Side-chain changes in a nanobody against a DnaA N-terminal domain protein

An arginine stands beside a patch of helical leucines and valine on the DnaA N-terminal domain-containing protein of Aliiruegeria lutimaris. This patch and its flanking loops, rich in serine and aspartate, formed the site for a 126-residue nanobody. All structures and binding changes were computed, not measured.

Target sequence: MPAAGKVLPFPGNATATPPDLSSGDEWALASGLLFSMNPSLHASWLAPLKREKRVGDRLLLHAPTRFHATYVQTHLLDQILAALHRVDDSVGLVTVMHG

Starting nanobody: QVQLQESGGGLVMTGGSLRLSCAVSGRTLDDLAIAWFRQAPGKEREFVSGMIASLDIKYSADSVKDRFTISRDKTKNTVYLQMNSLKPEDTAVYYCAARRRGRGPNYVNPDRYDYWGQGTQVTVSS

The predicted pose of the binder on its target:
Amino acid sequence: MPAAGKVLPFPGNATATPPDLSSGDEWALASGLLFSMNPSLHASWLAPLKREKRVGDRLLLHAPTRFHATYVQTHLLDQILAALHRVDDSVGLVTVMHG
Amino acid sequence: QVQLQESGGGLVMTGGSLRLSCAVSGRTLDDLAIAWFRQAPGKEREFVSGMIASLDIKYSADSVKDRFTISRDKTKNTVYLQMNSLKPEDTAVYYCAARRRGRGPNYVNPDRYDYWGQGTQVTVSS
């Protein structure tokens, strides 16, 4: 149990950390949308992704492991692309890298 | 054509508050990203806070995110910047700016904003 002055609440998704939107780039803002839709999924699978670079219409994200990258590409890519398109309609595809 | 009119600037003591308004005409807020920028004498314009109203996204510079809050009133087609705990470093001309939503990245870069108000002076005294 944490100390009395630092009790950590356990309210389901309320403890998830919102993404930092201060960069104003397409990934930051899309992450904000995805967080508002599903904070737990965001915390588990999207928060660990880092924006690596943008090349034309392709956004490159970096996952911490190959398993993480494969899961995101297999199960979450459509949601990611939809969120990205709402803030930046010039994104055509996303590549999730690892290593 | 999009036109922006700022108001609400003035002189305030350190620790005080002001609310700036940006009235938008020519296009609904739902089609726009609106951001506040500021420019102190001898410095470049810097991003303060912005929103994409239709997506309910708000984003702020680290230096102000705990003190400044952006909001909107859709019926008045107006965006507000509530500025609390003001410091002398916040002294600047504040501009609202607009761009089309979804037209590419980089919502904190002033060069990406096509429409600008004339500015309102905020002065924070000791």

Numbering ran sequentially along each chain, without an antibody scheme. Every swap was made in the nanobody, on the best design so far, called the baseline.

The first variant was L55Y in CDR2, where leucine lay against target L33 and R86. The predicted result was weaker binding than the baseline. Tyrosine reached the same two residues, so its bulk apparently added nothing useful.

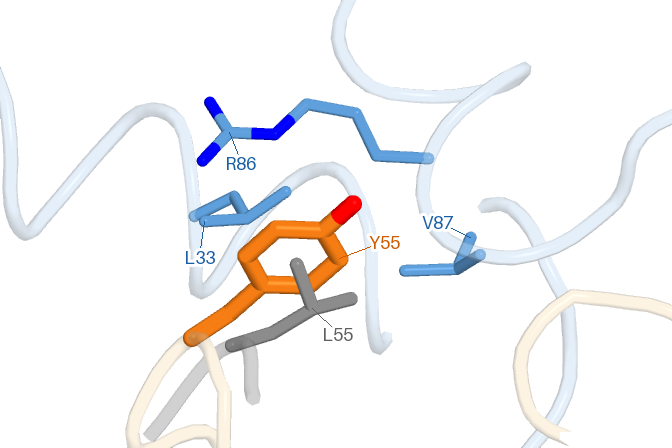
L55Y near target L33, R86 and V87, with the old side chain gray, the new one orange and the target blue. Only one of the repeated predictions is pictured each time, with dashes for its possible hydrogen bonds; the text goes by what most predictions agree on, which may be fewer bonds.

Y59F+G102Y changed a CDR2 tyrosine resting on target L21 and L29 and a CDR3 glycine sharing a backbone hydrogen bond with target D89. This binder was predicted to bind more weakly. F59 kept both leucine contacts, while Y102 leaned on D89 without the hydrogen bond, a plausible but unisolated cause.

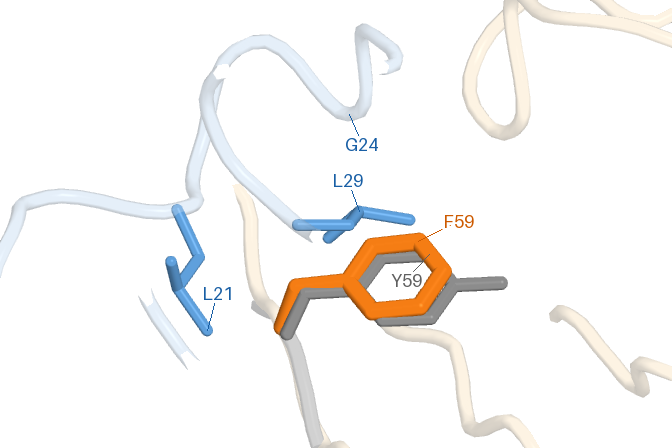
Y59F with target L21, G24 and L29.

I34V+I57L altered a CDR1 residue with no steady target contact and a CDR2 isoleucine touching target L29 and L33. The pair was computed to be favorable for binding and became the baseline. V34 remained out of contact, L57 additionally reached target G32, and nanobody I52 met target V87. Leucine may have fitted the helix better, since glycine leaves room for a neighbor to approach, though both swaps could have contributed.

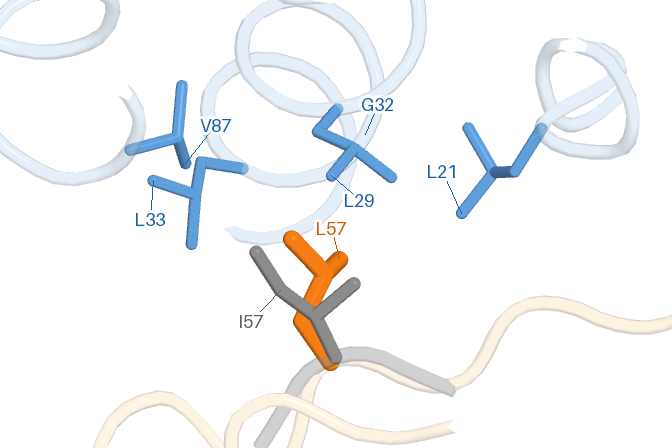
I57L with target L21, L29, G32, L33 and V87.

V108N replaced a CDR3 valine that sat against target S23. The variant was predicted to perform worse than the baseline. Asparagine kept that contact and added hydrogen bonds to the backbone of target S22 and S23, so the contacts did not explain the decline.

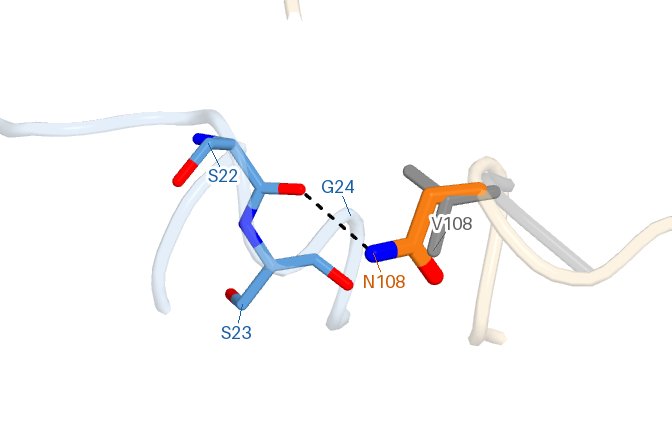
V108N with target S22, S23 and G24.

G102H changed only the glycine bonded to the backbone of target D89. With histidine in place, predicted binding fell. The hydrogen bond disappeared and H102 merely grazed D89, suggesting that the bond required a loop shape most accessible to glycine.

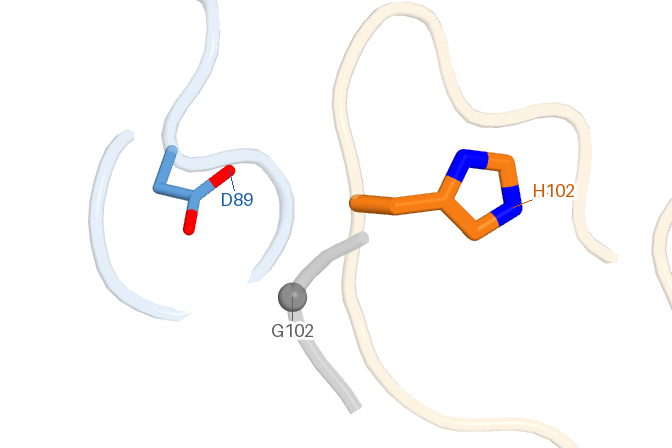
G102H beside target D89, with the old binder laid onto the new pose.

G104D+V108I replaced a CDR3 glycine whose backbone hydrogen-bonded to target D88, and the valine against target S23. The pair greatly weakened modelled binding. I108 still met S23, but D104 lost the bond and only brushed D88. Placing one carboxylate near another was a likely cost.

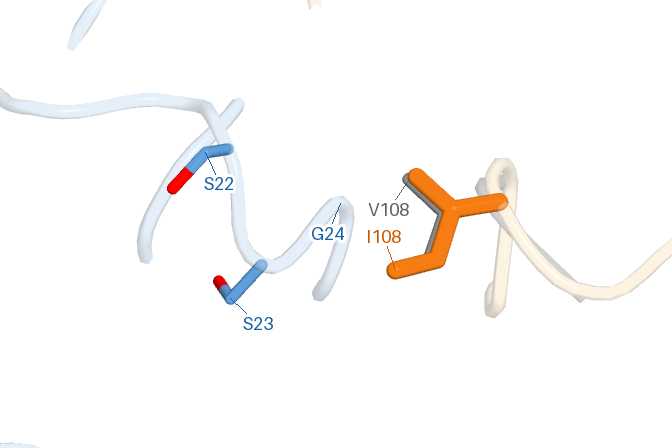
V108I with target S22, S23 and G24.

Y107R removed a CDR3 tyrosine that contacted target L29 and V87, hydrogen-bonded to the V87 backbone and paired its own backbone with target G24. Predicted binding deteriorated sharply, and the binder could not be placed reliably. A flexible, charged side chain was probably a poor substitute for a ring against these nonpolar residues.

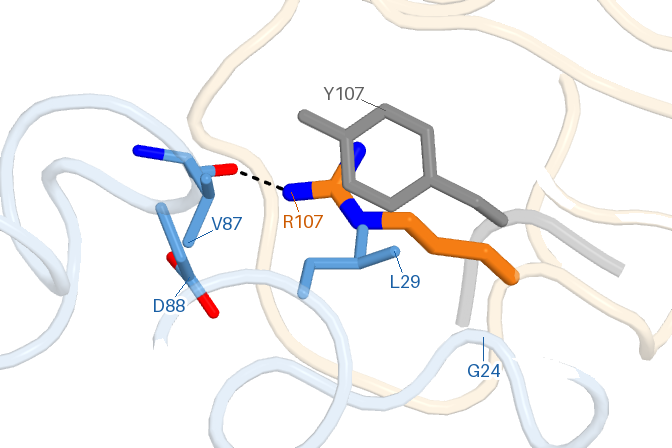
Y107R with target G24, L29, V87 and D88.

Y59W+N106D changed the tyrosine on target L21 and L29 and a CDR3 asparagine sharing a backbone hydrogen bond with target G24. This binder was predicted to bind more strongly and was carried forward. W59 contacted the same leucines, D106 only skimmed G24, and nanobody I52 lost target V87. The broader indole may have covered the leucines better, but the contacts showed no clear gain.

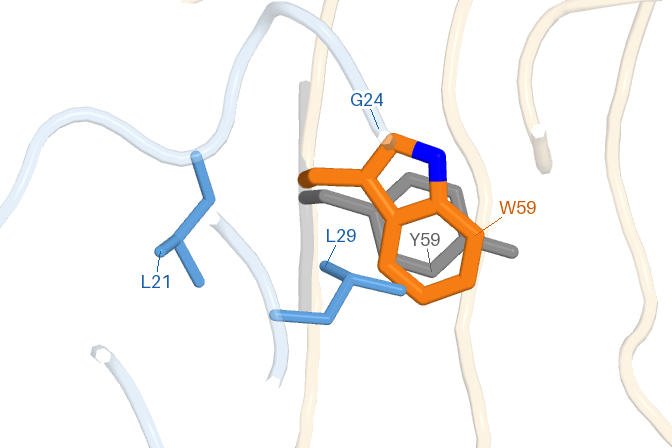
Y59W with target L21, G24 and L29.

L55F+D106Y replaced the leucine on target L33 and R86 and the aspartate at the edge of target G24. The pair was strongly unfavorable for predicted binding. F55 kept both partners, and Y106 made no steady contact. The result echoed L55Y, hinting that a ring fitted position 55 poorly, although Y106 may have shared the blame.

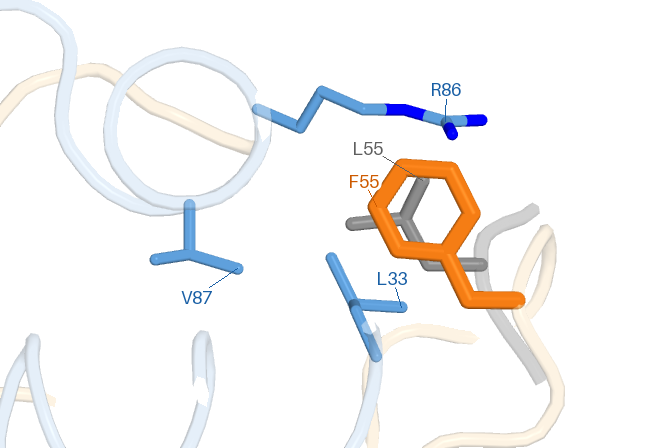
L55F with target L33, R86 and V87.

L55I changed only the branching of the side chain against target L33 and R86. The variant performed far worse in the prediction. I55 kept R86, but both it and nanobody L57 lost L33. Nanobody P105 also lost target D88, while I52 regained target V87. Branching nearer the backbone seemed to unsettle the fit, suggesting that shape mattered here beyond hydrophobicity.

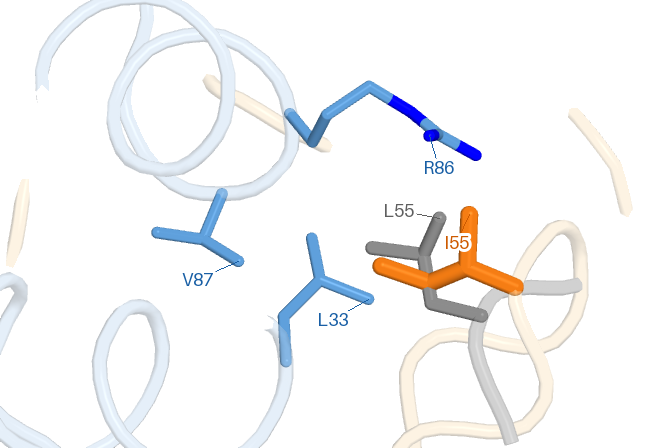
L55I with target L33, R86 and V87.

G104A+Y107F altered a glycine now lightly touching target V87 through S90, and the tyrosine engaging target G24, L29 and V87. With both in place, computed binding fell steeply. A104 only brushed D88 and S90. F107 retained G24 and L29 but lost both the contact and the hydrogen bond with V87. The missing hydroxyl probably mattered, though the added methyl at 104 may also have hurt.

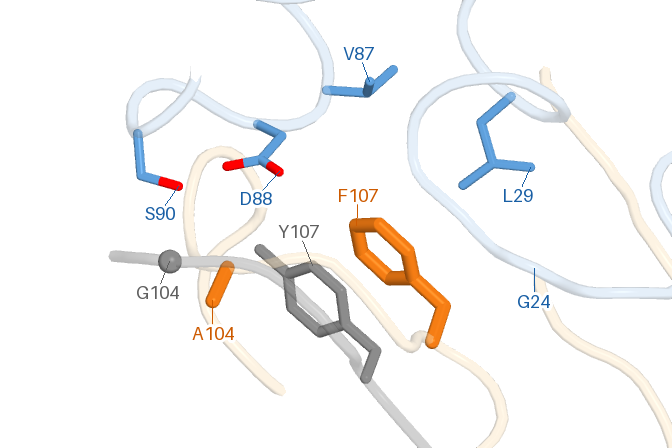
G104A+Y107F with target G24, L29, V87, D88 and S90.

L57K+D106V replaced the leucine on target L29, G32 and L33 and the aspartate near target G24. The pair severely weakened predicted binding, and no dependable arrangement of the complex emerged. Putting a charge against the nonpolar patch was the likelier cause, but the swaps were not separated.

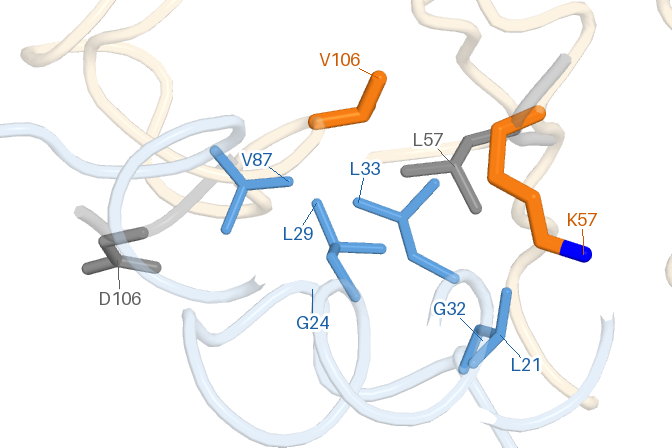
L57K+D106V with target L21, G24, L29, G32, L33 and V87, the variant laid onto the earlier design's pose.

V108N was tried again, replacing the valine on target S23 in a baseline that now carried W59 and D106. Predicted binding improved, and the variant became the baseline. N108 again hydrogen-bonded to the backbone of target S22 and S23, and this time W59 extended its contacts to target S22 and G24. The amide may have helped settle this loop against the tryptophan, which would explain why the same swap had failed alongside tyrosine.

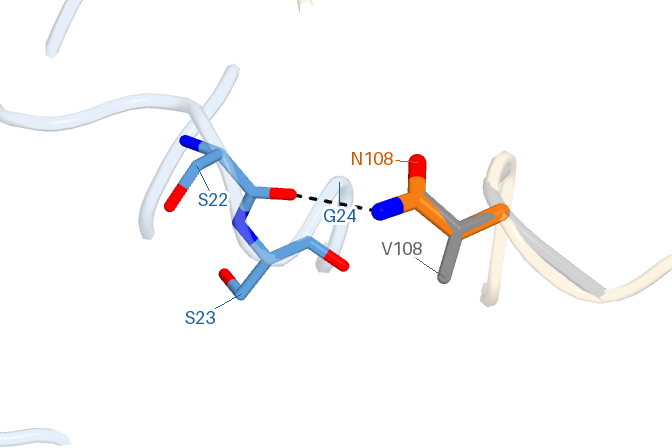
V108N in the binder carrying W59, with target S22, S23 and G24.

L57I+G104Y changed the leucine on target L29, G32 and L33 and the glycine skirting target V87 through S90. This binder was expected to bind far more weakly. I57 retained only L33, and Y104 scarcely reached D88. Reduced helix coverage and bulk in the CDR3 loop were both plausible costs.

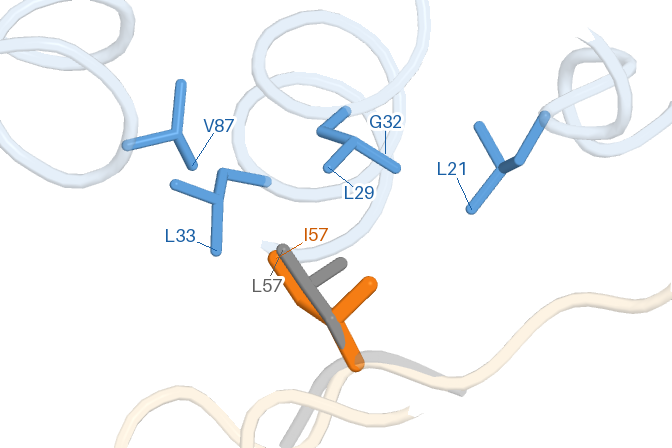
L57I with target L21, L29, G32, L33 and V87.

W59Y reverted the tryptophan spanning target L21, S22, G24 and L29. The swap was highly unfavorable for modelled binding. Tyrosine kept only the two leucines. Nanobody I52 regained target V87, D106 formed a backbone hydrogen bond with G24, and N108 leaned on target S23, but these did not compensate. This single swap showed the value of tryptophan in this background, probably through its wider coverage.

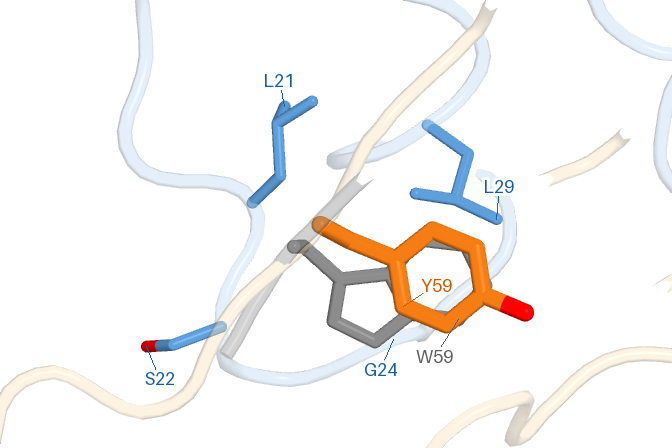
W59Y with target L21, S22, G24 and L29.

G102Y+R103E removed two CDR3 links to target D89, the glycine's backbone hydrogen bond and the arginine's salt bridge. The variant was predicted to perform worse. Y102 lay against target R86, and E103 hardly touched D89. Both links were lost, and the reversed charge probably suited this acidic loop poorly.

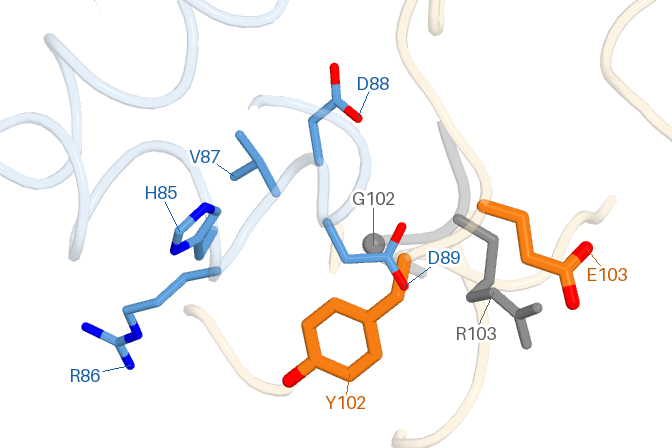
G102Y+R103E with target H85, R86, V87, D88 and D89.

D106N+N108I changed the aspartate near target G24 and the asparagine bonded to the backbone of target S22 and S23. With these in place, predicted binding dropped sharply. N106 remained peripheral, I108 rested on S23 without hydrogen bonds, and W59 lost target S22 and G24. This supported cooperation between N108 and W59, without excluding a role for D106.

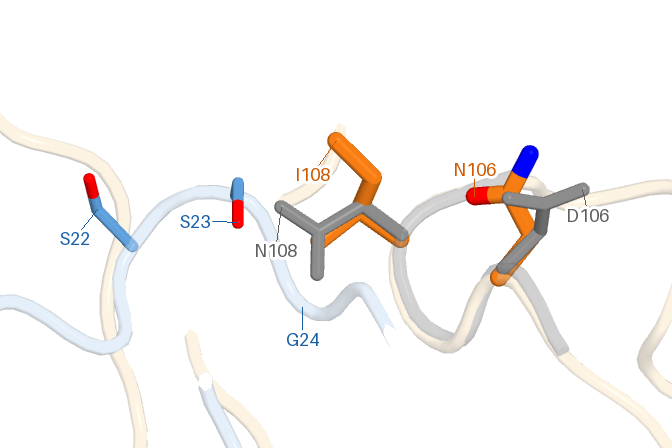
D106N+N108I with target S22, S23 and G24.

L57R+Y107R replaced the leucine on target L29, G32 and L33 and the tyrosine engaging target G24, L29 and V87. The pair greatly weakened computed binding. The nanobody adopted a different pose, with R57 against target H85 and R107 against target R86. Two charged side chains apparently could not hold the nonpolar patch.

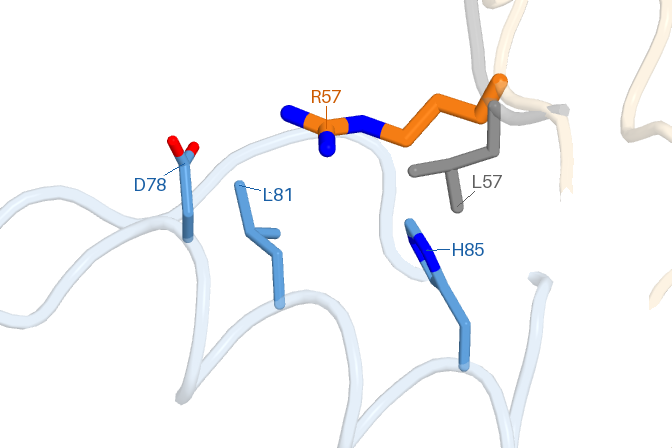
L57R with target D78, L81 and H85, the old binder laid onto the new pose.

G102R+G104T replaced the glycine bonded to target D89 and the glycine beside target V87 through S90. Predicted binding deteriorated. R102 only grazed V87, D88 and D89, and T104 brushed S90. The bond at 102 was lost, and nanobody R103 traded its D89 salt bridge for a backbone hydrogen bond to S90. The added side chains probably reshaped the loop.

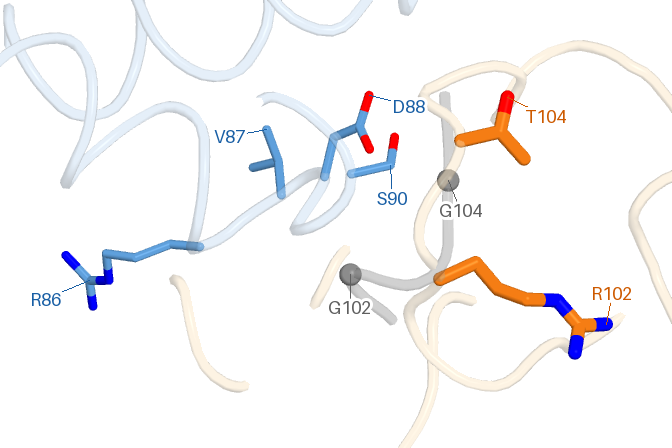
G102R+G104T with target R86, V87, D88 and S90.

The best design overall carried I34V+I57L+Y59W+N106D+V108N. It was predicted to bind far better than the start, with a confidently modelled interface.

Final nanobody: QVQLQESGGGLVMTGGSLRLSCAVSGRTLDDLAVAWFRQAPGKEREFVSGMIASLDLKWSADSVKDRFTISRDKTKNTVYLQMNSLKPEDTAVYYCAARRRGRGPDYNNPDRYDYWGQGTQVTVSS

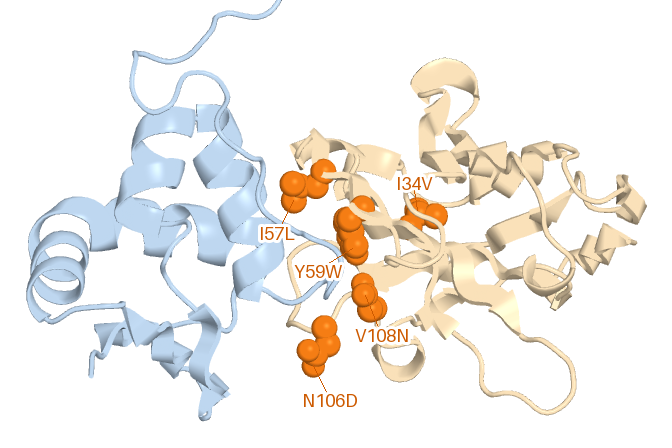
The final complex, with the target pale blue, the binder pale orange and side chains differing from the start as orange spheres.

The predictions favored a closely fitted nonpolar center: nanobody L55 on target L33 and R86, L57 on target L29, G32 and L33, and Y107 on target L29 and V87, with its hydroxyl available to the V87 backbone. Along the target's serine loop they favored W59 with N108, an amide that helped only in the background containing W59 and D106. Along the acidic loop they favored glycines at 102 and 104 and R103 paired with target D89. The individual value of V34 and D106 remained unresolved, and nanobody D62, hydrogen-bonded to target S22 but near the like charge of target D20, went untested. Variants were predicted to fare worse with rings or isoleucine at 55, positive charge at 57 or 107, or side chains added at either glycine.